Side-chain swaps in a nanobody against a DUF2249 protein

The starting design was a 120-residue nanobody directed at a DUF2249 domain-containing protein from Pseudomonadota. Every structure and binding effect described here was computed, not measured.

Target sequence: MKSDLTLDVCGLEPPEPLERVLEALSHLQQDQRLRMLIDREPRPLYRILVANDYLYSVDARPDYLYEITIWHKT

Starting nanobody: QVQLVESGGGLVQAGGSLRLSCAASGSIYSIFMMGWYRQAPGKQREVVATSFGTDYIAYADSVKGRFTISRDNDKNTVDLQMNNLKPEDTADYYCRAIAKLSRHRAGDYWGQGTQVTVSS

Numbering runs sequentially along each chain, not by an antibody scheme, and residues belong to the nanobody unless labelled as the target's. The nanobody sat against a largely helical surface. F32 and M33 of CDR1, F52 of CDR2 and I98 of CDR3 gathered around target L22. Salt bridges joined D55 to target R47, R96 to target E23, and R103 to target D53. Each new design was made from the best so far, the incumbent, and compared with it.

1. Y29R replaced a CDR1 tyrosine that hydrogen-bonded to target D53. The swap increased predicted affinity and was kept. Arginine formed a salt bridge with the same aspartate, probably suiting its charge better than a neutral hydroxyl had. Framework Y37 also settled against target E19.

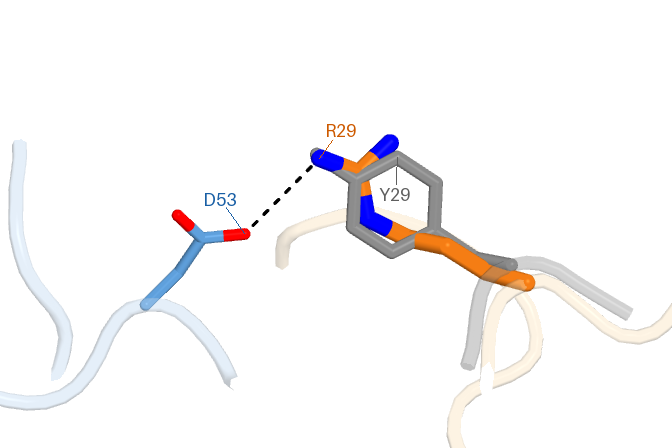
Y29R beside target D53, with the old side chain gray, the new one orange and the target's residues blue. Throughout, dashed lines are the polar contacts of just the one model drawn; some don't hold up in repeat predictions, and the text doesn't count them.

2. F52T/G107A changed a CDR2 ring lying across target P15, L18, E19 and L22, and a CDR3 glycine that grazed target S26. With these swaps, the target was predicted to find the nanobody a far looser partner. T52 met target I48 instead, A107 remained marginal, and D55 lost its bridge to target R47. Uncovering the patch beneath the ring was the likeliest cause, although the swaps were not separated.

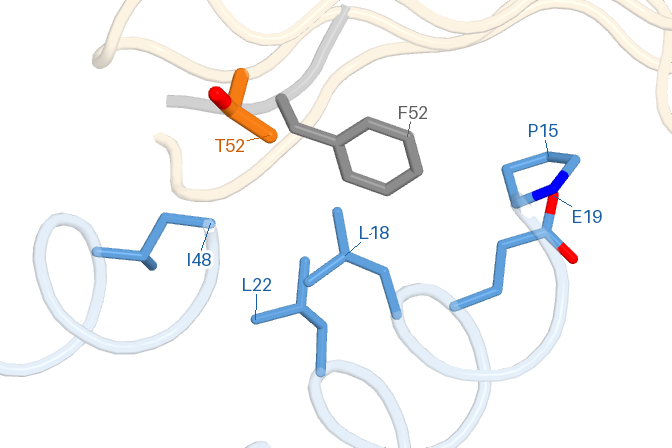
F52T with target P15, L18, E19, L22 and I48.

3. A106I enlarged a CDR3 alanine resting on target S26. Modelled binding was much weaker than the incumbent's. Isoleucine additionally reached target Y54, but M33, I98 and R103 lost packing against target L22, E23 and D53, respectively. The branched side chain may have wedged the surfaces apart.

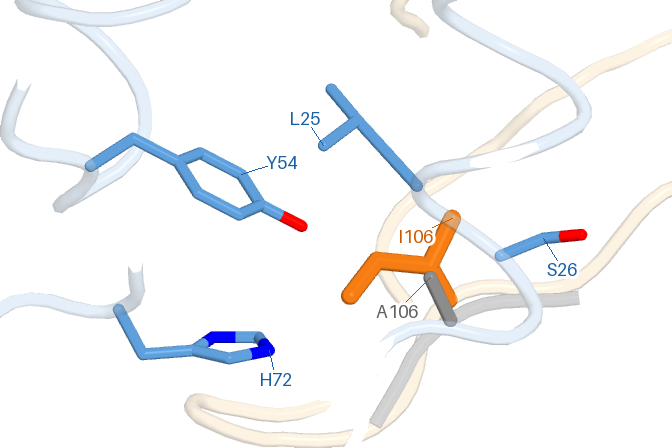
A106I with target L25, S26, Y54 and H72.

4. F52S/A106S put serines in place of the ring covering target P15, L18, E19 and L22 and the alanine against target S26. The pair decreased predicted affinity. S106 preserved the alanine's contact, but S52 only skimmed the target, and M33 left target L22. A small polar residue again seemed a poor substitute for the broad hydrophobic ring.

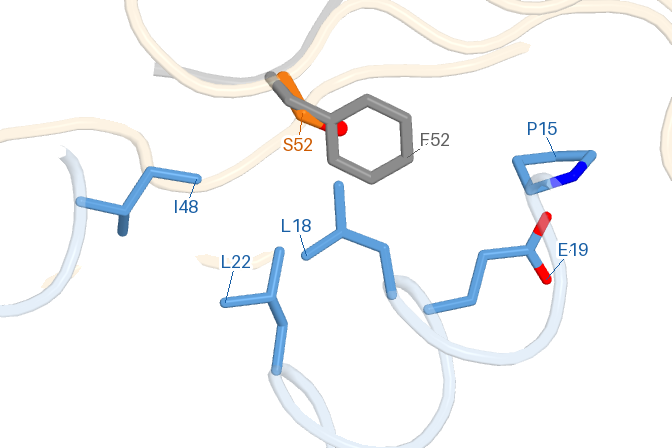
F52S with target P15, L18, E19, L22 and I48.

5. G53R gave a long, charged side chain to a CDR2 glycine that brushed target I48. The modelled result was a much looser partner. Arginine made only glancing contact with target A51 and N52, and the bridge from D55 to target R47 disappeared. Its bulk or charge, or the loss of glycine's flexibility, may have disturbed the loop.

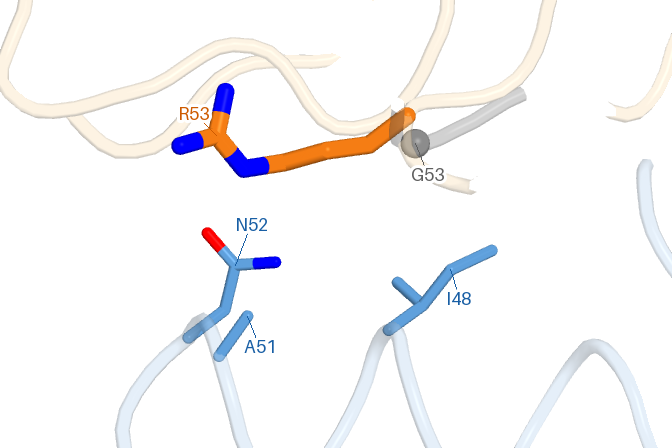
G53R with target I48, A51 and N52.

6. A99V altered a CDR3 residue with no lasting target contact. This design's computed binding was stronger than the incumbent's, and V99 was carried forward with R29. Valine made no lasting contact either, so the contacts did not explain the gain.

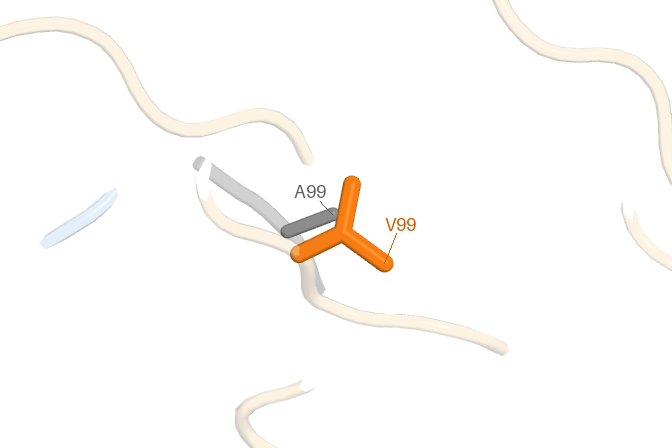
A99V, with no target residue near enough to draw.

7. R96L removed the CDR3 arginine paired with target E23. Predicted affinity fell sharply. Leucine found no stable partner, and a new hydrogen bond from D108 to target H27 evidently did not compensate. The acidic target helix probably needed the countercharge.

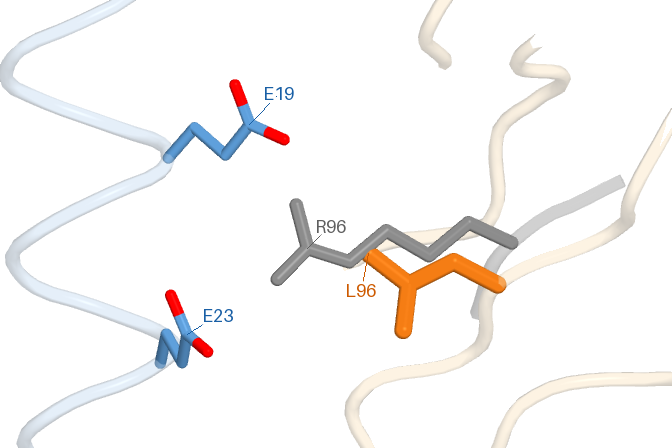
R96L with target E19 and E23.

8. T50H/F52G changed two CDR2 residues, a threonine now only lightly touching target E19 and the ring spanning target P15, L18, E19 and L22. The target was expected to hold this design far more loosely. H50 lay against target P15 and E19, and R96 gained a bridge to that glutamate, but G52 offered almost nothing and M33 lost target L22. Covering part of the patch apparently could not replace the ring's contact with the leucines.

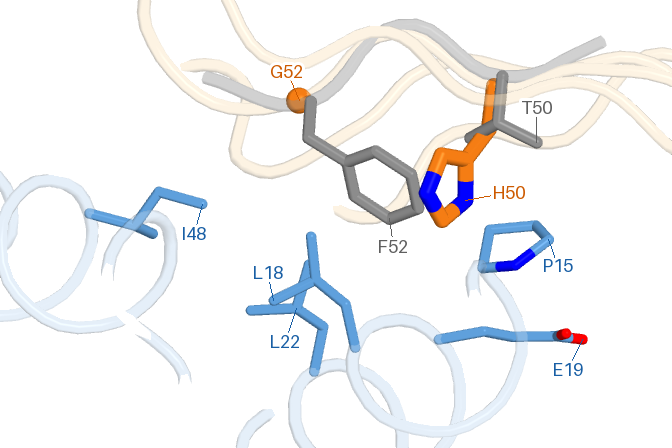
T50H/F52G with target P15, L18, E19, L22 and I48.

9. H104Y/D108S, both in CDR3, replaced a histidine against target Q30 and H72 and an aspartate close to target E23. Predicted binding surpassed the incumbent's, and both swaps were kept. Y104 retained the histidine's partners, while S108 hydrogen-bonded to target E23. Trading repulsion between like charges for a hydrogen bond was a plausible explanation, though this design alone could not assign the credit.

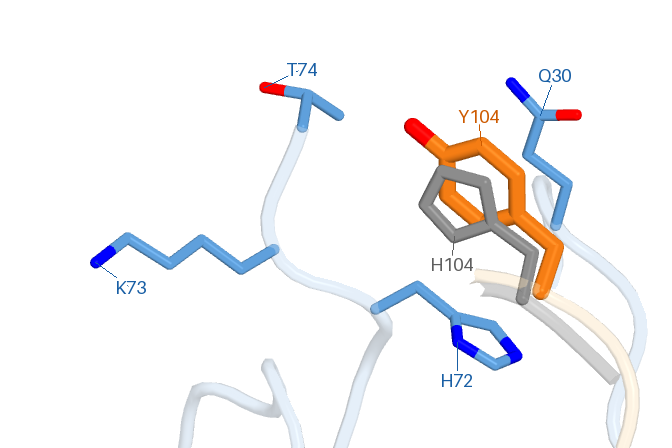
H104Y with target Q30, H72, K73 and T74.

10. I98K placed a charge where a CDR3 isoleucine nestled against target L22 and E23. The swap greatly decreased computed affinity. Lysine formed a salt bridge with target E23 and a hydrogen bond to the backbone of target E19, yet F32, M33 and Y37 lost packing against target I48, L22 and E19, respectively. The polar gains seemed to cost the close fit at the centre.

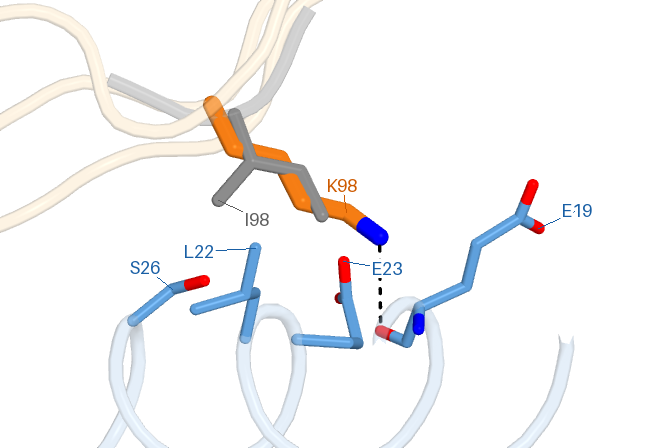
I98K with target E19, L22, E23 and S26.

11. R105H exchanged a CDR3 arginine that had no consistent hold on the target. The nanobody was predicted to be an essentially unchanged partner, so the incumbent stayed. Histidine also remained unengaged, suggesting that this side chain mattered little.

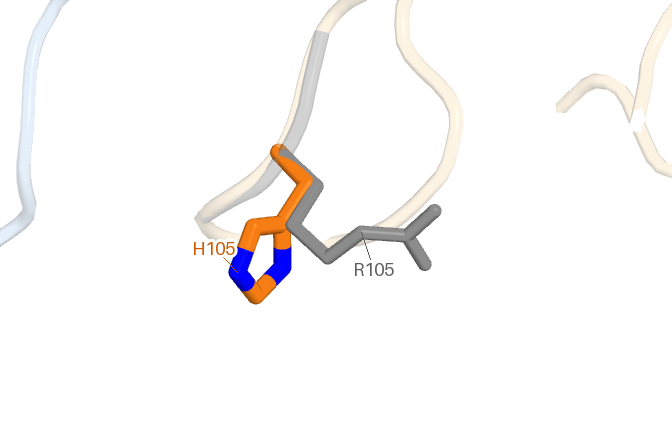
R105H, with no target residue near enough to draw.

12. S30L/A58I replaced a CDR1 serine hydrogen-bonded to target N52 and a CDR2 alanine touching target P15. Modelled binding was far weaker than the incumbent's. I58 extended to target P14, but L30 gave up the hydrogen bond, and M33, I98 and K100 lost packing against target L22, E23 and Y54, respectively. Either the missing hydroxyl or the added bulk could have been responsible.

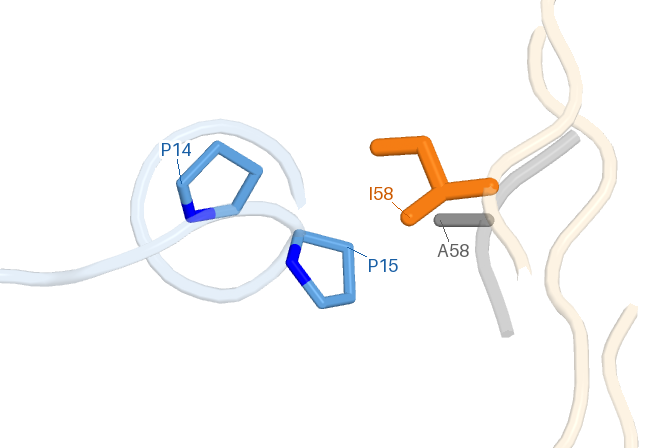
A58I with target P14 and P15.

13. F32L/A58Y changed a CDR1 ring contacting target L22, I48, N52 and Y54, along with the alanine on target P15. The pair increased predicted affinity and entered the incumbent. L32 kept target L22 and N52, Y58 covered target P14 and P15, and framework V47 also met target P15. Leucine may have fitted more comfortably, and aromatic rings often pack well against prolines, so either swap might have helped.

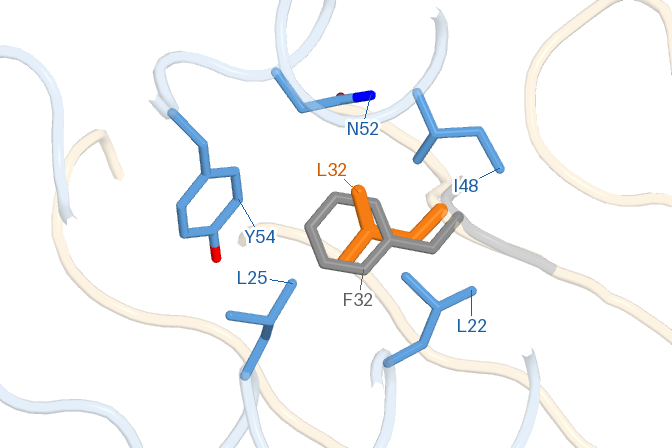
F32L with target L22, L25, I48, N52 and Y54.

14. K100W/R103H replaced two basic CDR3 residues: a lysine that lay along target N52 and hydrogen-bonded to target Y54, and an arginine bridged to target D53. The prediction was a far looser partner. W100 contacted target N52, Y54 and H72 without the hydrogen bond, while H103 merely grazed target T74. M33 and Y104 also lost packing. Lost charge pairing and crowding by tryptophan may both have contributed.

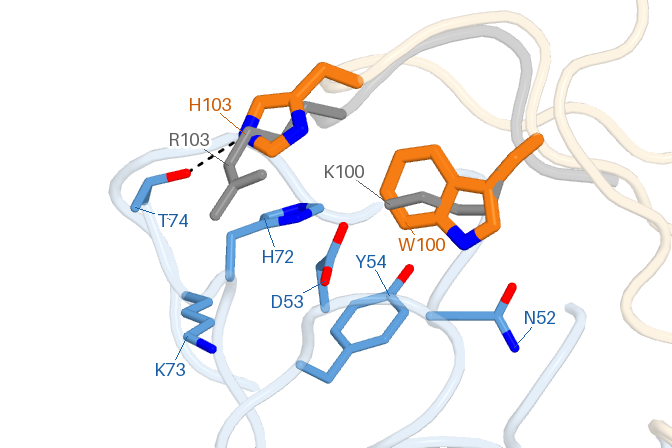
K100W/R103H with target N52, D53, Y54, H72, K73 and T74.

15. Y104H restored histidine where tyrosine leaned on target Q30 and H72. Computed binding was on par with that of the incumbent, which was retained. Histidine kept both contacts and added hydrogen bonds to target Q30 and the backbone of target K73. The tie suggested that D108S had supplied the gain in design 9.

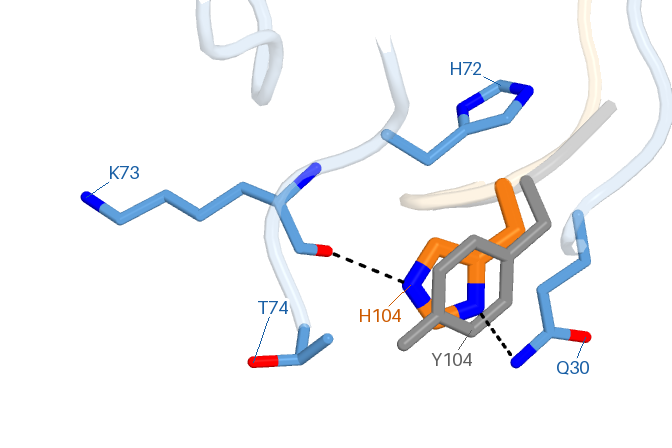
Y104H with target Q30, H72, K73 and T74.

16. Y58A/Y104H removed the tyrosine over target P14 and P15 as well as the one against target Q30 and H72. The swaps scarcely altered predicted affinity, and the incumbent stood. H104 behaved as before, A58 touched only target P15, and V47 lost that proline. The ring at 58 thus appeared dispensable, pointing to F32L as the likelier source of the gain in design 13.

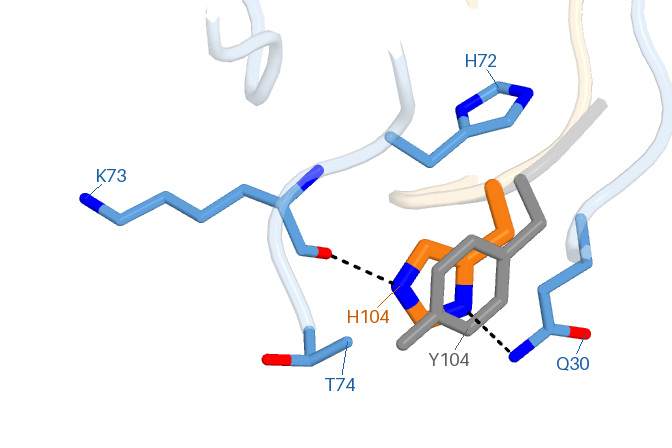
The Y104H swap of Y58A/Y104H, with target Q30, H72, K73 and T74.

The best overall was design 13, carrying Y29R/F32L/A58Y/A99V/H104Y/D108S. Its predicted binding was far stronger than the starting design's, and its interface was modelled with confidence.

Final nanobody: QVQLVESGGGLVQAGGSLRLSCAASGSIRSILMMGWYRQAPGKQREVVATSFGTDYIYYADSVKGRFTISRDNDKNTVDLQMNNLKPEDTADYYCRAIVKLSRYRAGSYWGQGTQVTVSS

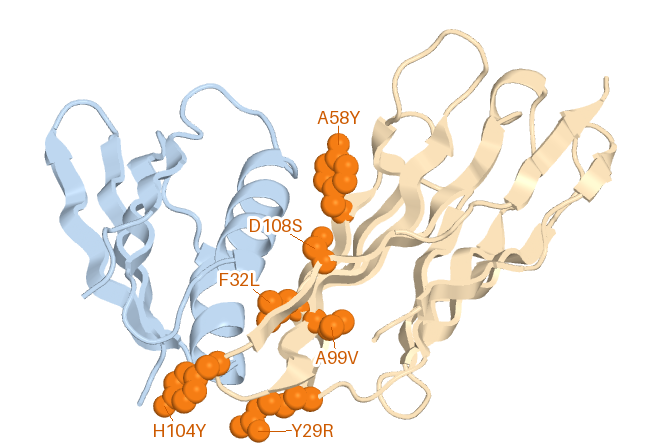
The final complex, with the target pale blue, the nanobody pale orange and the side chains that differ from the start as orange spheres.

Against this target, the predictions favored a hydrophobic centre around target L22, made of L32, M33, I98 and the ring of F52. Every design lacking that ring fared worse, though each carried a second swap. Around the centre they favored complementary charge: R96 and a neutral S108 near target E23, R29 and R103 near target D53, and D55 opposite target R47. The better designs also retained the hydrogen-bonding S30 and K100 beside target N52 and Y54. Valine was preferred at 99 for no visible reason, while 58 accepted alanine or tyrosine, 104 histidine or tyrosine, and 105 arginine or histidine. The predictions disfavored bulky replacements for G53 and A106, a charge at 98 and removal of the salt bridge at 96. New contacts did not pay when existing packing around target L22 was lost through M33.